A minibinder against Psychromonas DnaK

The surface that the binder covered on the Psychromonas molecular chaperone DnaK combined exposed helical faces with a neighbouring loop. It offered a cluster of leucines, several glutamines and two groups of acidic side chains. All structures here were computed, so every effect on binding is a prediction rather than a measurement.

Target sequence: MQAITAEQQQLLQQGLLAEFALLKEKVKTRLSISSKKNLNDLVEQIDSMSADTLISNLVHSESHSLNLYKLKIQSIDAALQGMELGLYGLCSDCEEDLDVDELFKNPTMQRCPECEIKYQKQKVKGFKL

Starting binder, 63 residues: SETRRRMEFFRFYLEALRILRGFPEEQFKFRAALRAMVAAGEFSVDALSDALQARLDEIRRAQ

A model of the two together, with the target as the first chain:
Amino acid sequence: MQAITAEQQQLLQQGLLAEFALLKEKVKTRLSISSKKNLNDLVEQIDSMSADTLISNLVHSESHSLNLYKLKIQSIDAALQGMELGLYGLCSDCEEDLDVDELFKNPTMQRCPECEIKYQKQKVKGFKL
Amino acid sequence: SETRRRMEFFRFYLEALRILRGFPEEQFKFRAALRAMVAAGEFSVDALSDALQARLDEIRRAQ
Repeated sequence: MQAITAEQQQLLQQGLLAEFALLKEKVKTRLSISSKKNLNDLVEQIDSMSADTLISNLVHSESHSLNLYKLKIQSIDAALQGMELGLYGLCSDCEEDLDVDELFKNPTMQRCPECEIKYQKQKVKGFKL
Repeated sequence: SETRRRMEFFRFYLEALRILRGFPEEQFKFRAALRAMVAAGEFSVDALSDALQARLDEIRRAQ
């Protein structure tokens, strides 16, 4: 499988940034349903937040939907970080090129399918606090 | 190689984020440590491991 091109990476990056903006809107909508005053102040700041800051501000949410948005934002941030490091498009475990078509379906993919299966098995034996 | 070193660094980082799932304040501090290391051009798994351990110690102290 051939490495993704700079043009393909730029398209994937643009898509990730667009999805991040959409997730910001979803977070604002979910928080605006709350009648709590201090959450309204948070809503006004969301557009200017980095992914790190937004994730931190969602830390104590009991909302299932807010938690799902948080997880998606975390995945986007990890993918963008991989781009900054020159690692995007490589399996994080075996370092082989990821399938371009699969990346366009799932831009936050970190592992090839084989390594993903191995990772899920190891995750059962993962770190504990 | 440099790519291998960066990949090992990044792989450890991704797993550390998973370990810190549920502790967003400590995860935020850990991400800040990563950003500082990347800005300095330092891709050390040992330094990331120290940063992760510091976050885990803080979680235990707070419990």

The binder's first helix lay across target Leu85, Leu87 and Leu90 and extended past the loop bearing Asp93 and Glu95 toward Tyr119. Its second helix faced target Asp52, Val59, Asp77 and Gln81. Each mutant was made from, and compared with, the best design so far, called the incumbent.

R11H, in the first helix, reduced predicted binding. Arg11 had formed salt bridges with target Asp93 and Glu95 and hydrogen bonds to the backbone of Ser92 and Asp93. The mutant could not be placed reliably, but a shorter, mostly neutral histidine would probably serve this acidic loop less well.

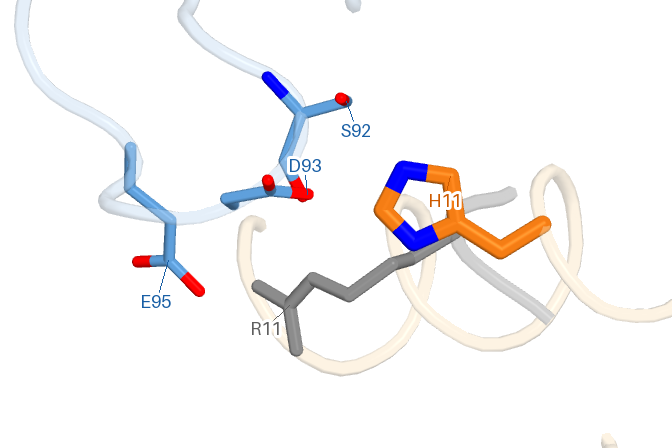
R11H beside target Ser92, Asp93 and Glu95, with the old side chain gray, the new one orange and target residues blue. Throughout, dashed lines are the polar contacts of just the one model drawn; the text goes by what most predictions agree on, which may be fewer bonds.

With F10L, one position earlier, the design was less likely to bind, by the model. Phe10 had rested against target Gln81, Gly82, Leu85 and Leu87. No dependable complex emerged with leucine, which may have been too small to cover this patch.

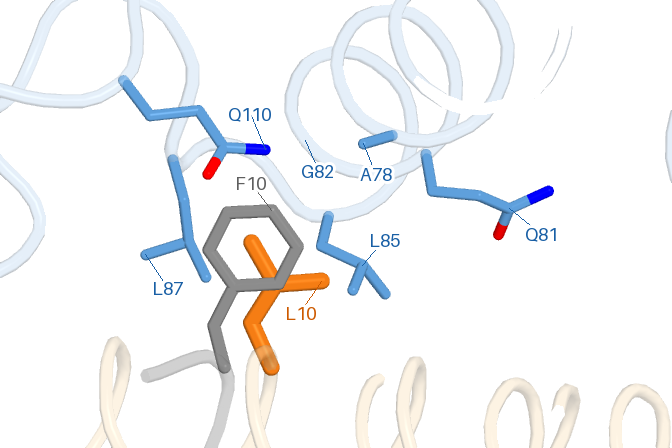
F10L among target Gln81, Gly82, Leu85 and Leu87.

E15G was expected to reduce affinity. Glu15 had hydrogen-bonded to target Tyr119, and the mutant's position on the target was uncertain. Besides removing that side chain, glycine may have loosened the first helix.

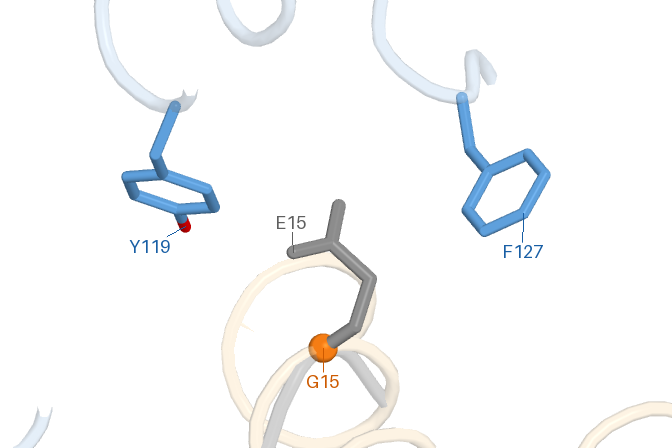
E15G laid onto the earlier design's pose, near target Tyr119 and Phe127.

At the start of the second helix, P24I reduced predicted binding. Pro24 had touched target Val59, whereas the isoleucine mutant found no convincing arrangement. Proline is compact and suits the first turn of a helix, and either property could have mattered.

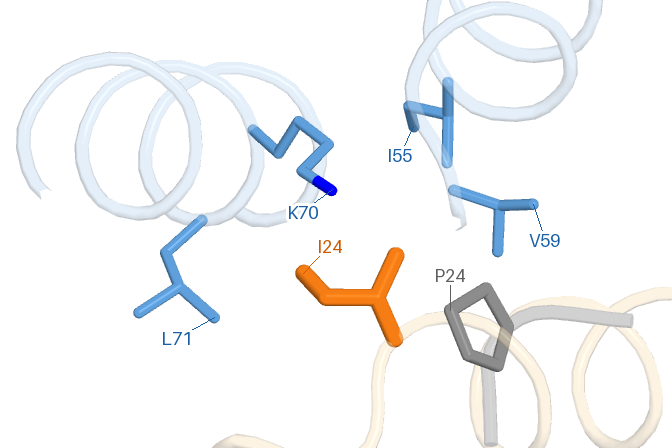
P24I near target Ile55, Val59, Lys70 and Leu71.

L34F, farther along the second helix, greatly improved predicted binding and gave a new incumbent. Both leucine and phenylalanine lay against target Gln81, while binder Gln27 lost its hydrogen bond to target Gln74. A flat ring may have covered the glutamine better, although the contacts alone did not explain so large a gain.

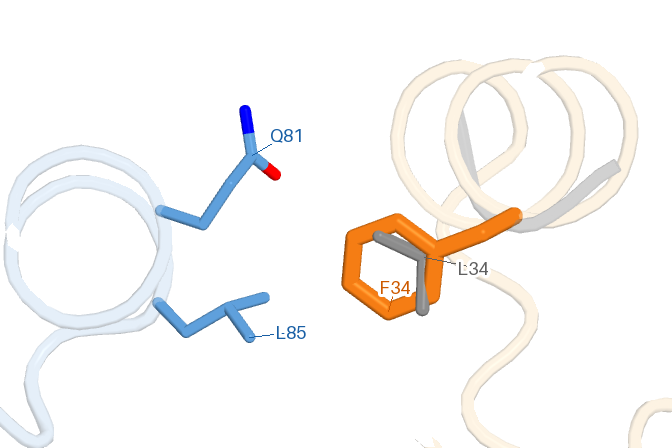
L34F beside target Gln81 and Leu85.

The charge reversal D50R, in the third helix, was expected to enhance affinity and was carried forward with Phe34. Neither side chain made a lasting contact with the target. A more positive binder may have suited the acidic surface at a distance, or the effect may have arisen within its own fold.

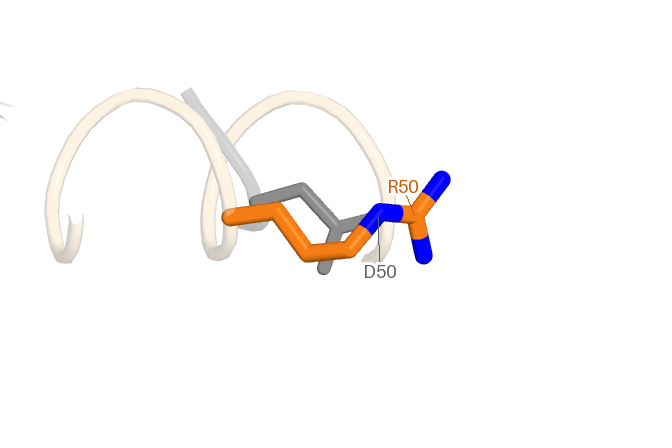
D50R, with no target residue close enough to be drawn.

R35W made the design far less likely to bind, by the model. In the incumbent, this second-helix arginine formed a salt bridge with target Asp77 and a hydrogen bond with Gln81. The mutant had no trustworthy placement, suggesting that a bulky, uncharged ring fitted these polar surroundings poorly.

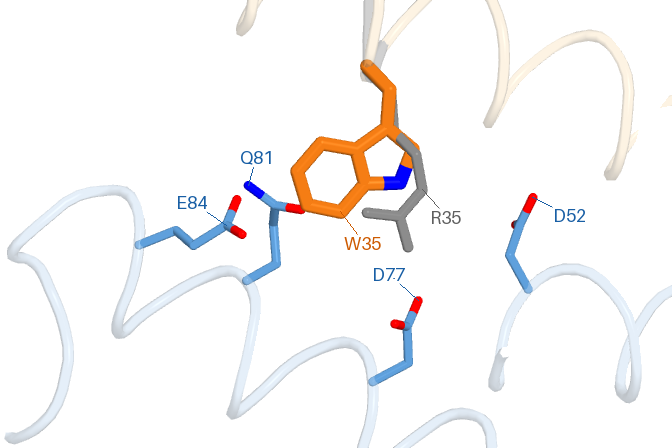
R35W laid onto the earlier design's pose, near target Asp52, Asp77, Gln81 and Glu84.

F10Y sharply reduced predicted binding. Tyrosine kept the contacts with target Gly82, Leu85 and Leu87 and added a hydrogen bond to the backbone of Ala78. However, it no longer lay against Gln81, and binder Glu15 lost its bond to target Tyr119. Accommodating the hydroxyl apparently cost more than the new bond returned.

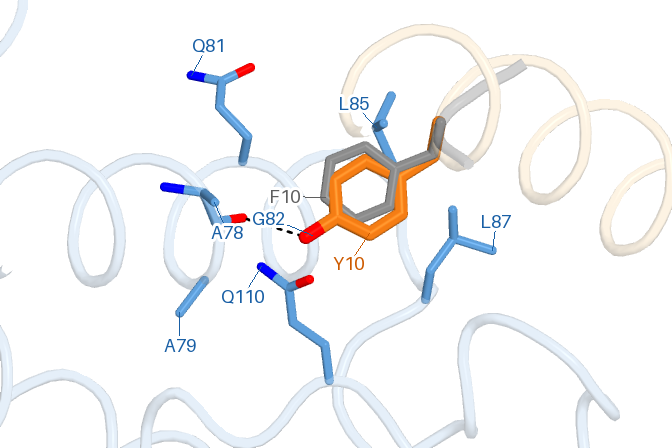
F10Y among target Ala78, Gln81, Gly82, Leu85 and Leu87.

In the second helix, Q27K was expected to reduce affinity greatly. Gln27 had only grazed target Ile55 and Gln74, and lysine merely brushed Gln74. Elsewhere, binder Arg4 lost a salt bridge to target Glu95, and binder Glu15 its bond to target Tyr119. These distant losses suggested a shift of the binder, since the local contacts explained little.

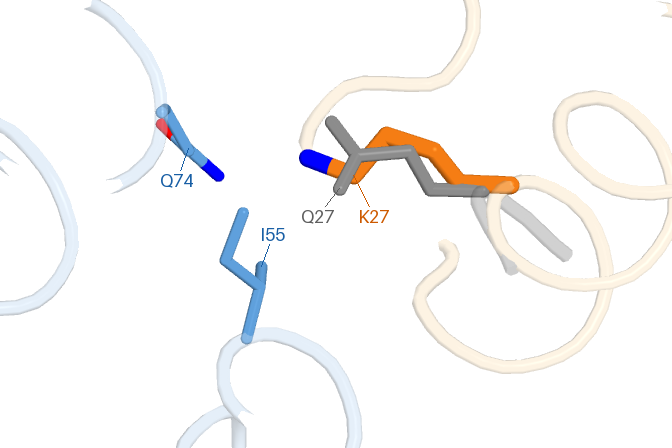
Q27K beside target Ile55 and Gln74.

With F34H, predicted binding was much reduced. Phe34 had leaned on target Gln81, and the mutant could not be positioned with confidence. Together with the earlier leucine, this result suggested a preference for a large, nonpolar ring, which the smaller, more polar histidine did not supply.

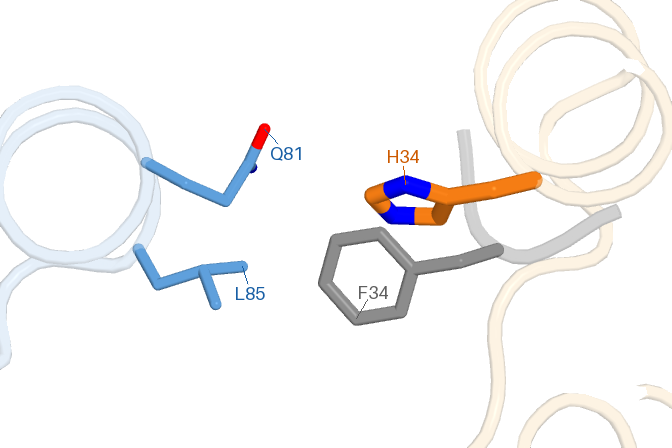
F34H laid onto the earlier design's pose, beside target Gln81 and Leu85.

L14Q, in the first helix, improved predicted binding and joined Phe34 and Arg50 in the incumbent. Leucine had simply touched target Gln110, whereas glutamine hydrogen-bonded to it. Binder Phe10 gained contact with target Ala78, and binder Arg31 with target Ile55. In exchange, binder Glu15, Ile19 and Arg35 lost their respective links to target Tyr119, Phe127 and Asp77. Pairing amide with amide, along with the added packing, plausibly outweighed those losses.

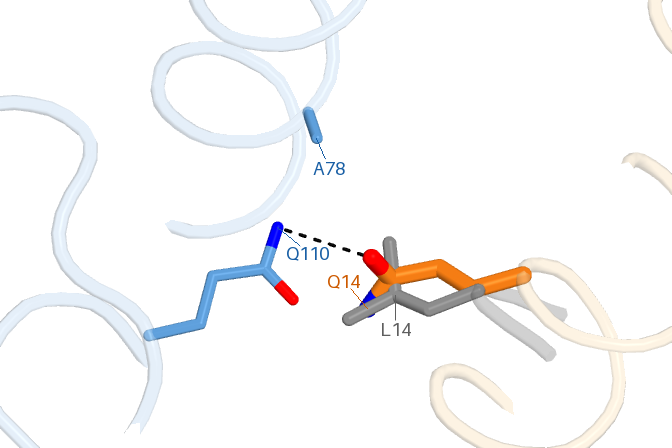
L14Q beside target Ala78 and Gln110.

P24F left the design much less likely to bind, by the model. Phenylalanine met target Val59 as proline had, but binder Arg31 lost contact with target Ile55. As with isoleucine, a larger hydrophobic group seemed unable to replace proline's shape at the start of the helix.

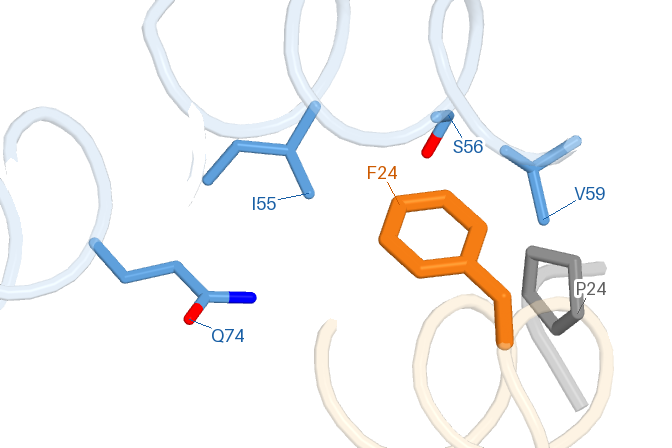
P24F near target Ile55, Ser56, Val59 and Gln74.

R18E, late in the first helix, left predicted binding essentially unchanged, and the incumbent stayed. Arg18 had hydrogen-bonded to target Tyr119, while glutamate found no regular partner. Binder Arg35 regained its salt bridge to target Asp77, and binder Arg31 parted from target Ile55. Tolerance of a reversed charge suggested that position 18 contributed little.

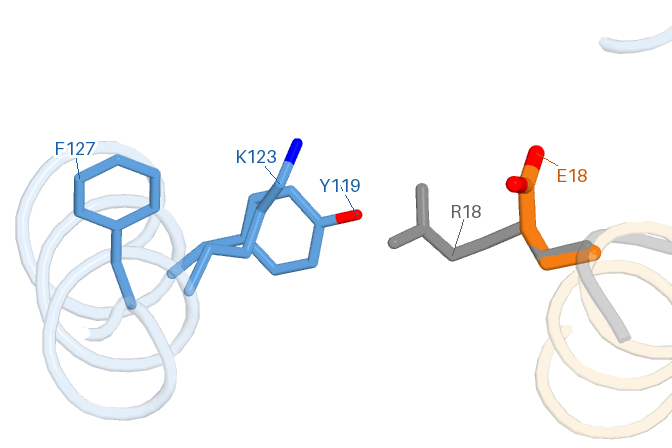
R18E near target Tyr119, Lys123 and Phe127.

In the second helix, F28L was expected to have little effect on affinity and was not retained. Leucine preserved the ring's contacts with target Asp52 and Ser56, so aromaticity appeared unnecessary here. Binder Pro24 gained contact with target Ser56 and binder Arg35 paired with target Asp77, while binder Arg18 lost its bond to target Tyr119.

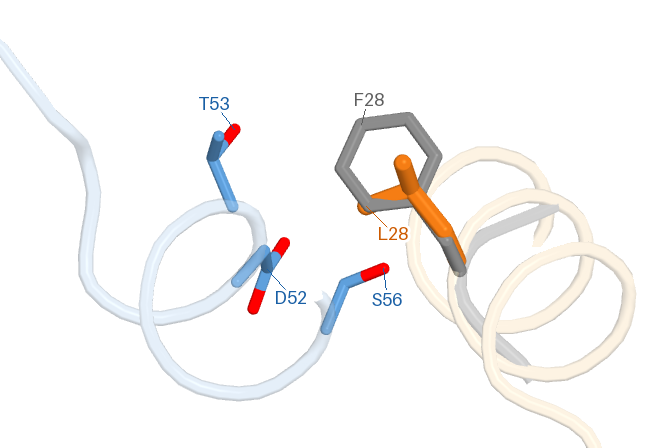
F28L beside target Asp52, Thr53 and Ser56.

R31E, a helical turn farther on, greatly reduced predicted binding. Arg31 had formed salt bridges with target Asp52 and Asp77 while lying against Asp52 and Ile55. Glutamate instead hydrogen-bonded to target Gln74, and binder Phe28 lost contact with target Asp52. The likely cause was the loss of charge pairing, compounded by repulsion from the aspartates.

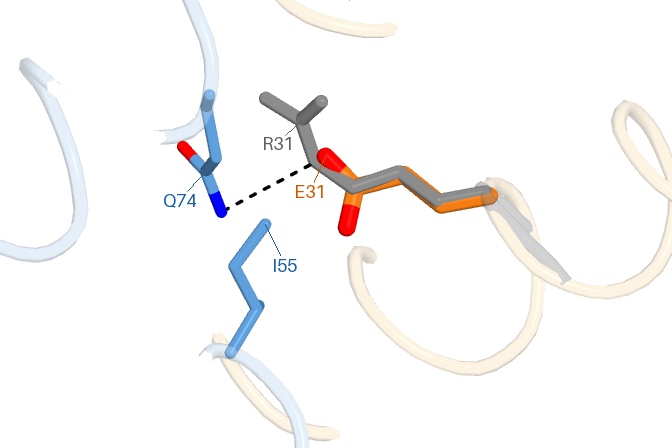
R31E near target Ile55 and Gln74, with the old binder laid onto the new pose.

At the same position, R31H was expected to reduce affinity steeply. Histidine touched and hydrogen-bonded to target Asp52 but made neither salt bridge. Binder Arg35 gained a salt bridge to target Glu84, yet binder Gln14, Arg18 and Phe28 lost their respective links to target Gln110, Tyr119 and Asp52. Avoiding a negative charge was apparently insufficient without arginine's reach and positive charge.

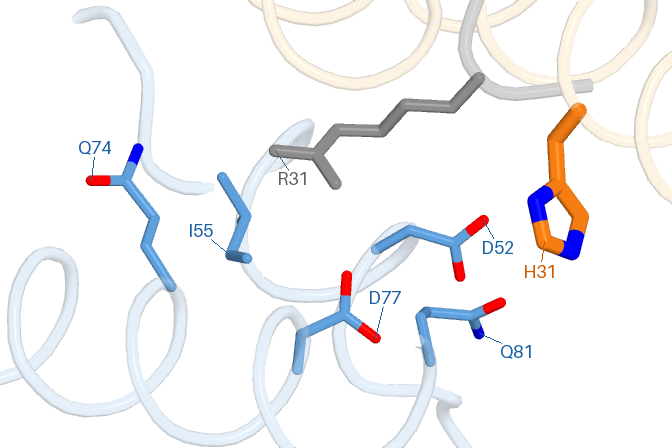
R31H among target Asp52, Ile55, Gln74, Asp77 and Gln81.

With R18Q, the design was about as likely to bind as before, by the model, and the incumbent was kept. Glutamine did not maintain arginine's hydrogen bond to target Tyr119, and binder Phe28 lost contact with target Ser56. As with glutamate, the bond appeared dispensable.

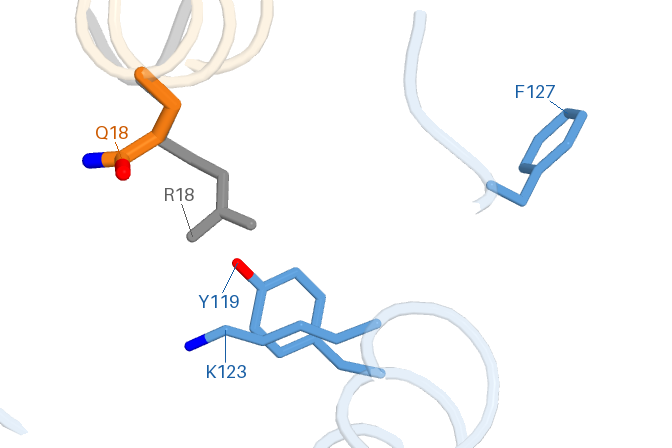
R18Q near target Tyr119, Lys123 and Phe127.

The best design overall carried L14Q, L34F and D50R, and its predicted binding was greatly improved over the start, with a confidently modelled interface.

Final sequence: SETRRRMEFFRFYQEALRILRGFPEEQFKFRAAFRAMVAAGEFSVDALSRALQARLDEIRRAQ

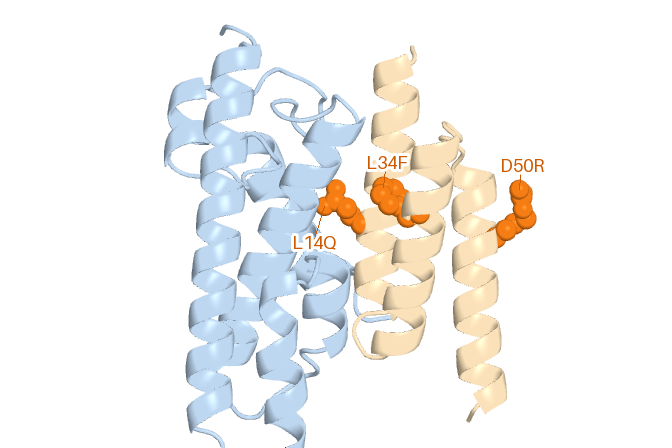
The final complex, with the target pale blue, the binder pale orange and the side chains changed by L14Q, L34F and D50R as orange spheres.

On the binder's first helix, the predictions favored Phe10 over either leucine or tyrosine against the patch around target Gly82, Leu85 and Leu87. They also favored Arg11 at the target's acidic loop and Gln14 as a hydrogen-bonding partner for target Gln110. On the second helix they favored compact Pro24, glutamine over lysine at position 27, and the long, positive Arg31 and Arg35 facing the target's aspartates. Binder Phe34 and Arg50 were preferred too, although neither held a steady target contact in the final model.

Binder positions 18 and 28 tolerated the replacements tried. The changes to avoid, by the model, included glycine at 15, larger hydrophobic groups at 24, histidine at 34, and loss of the arginines at 11, 31 and 35. Overall, the predictions favored a binder that met this target's leucines with a nonpolar ring and its acidic groups with arginine.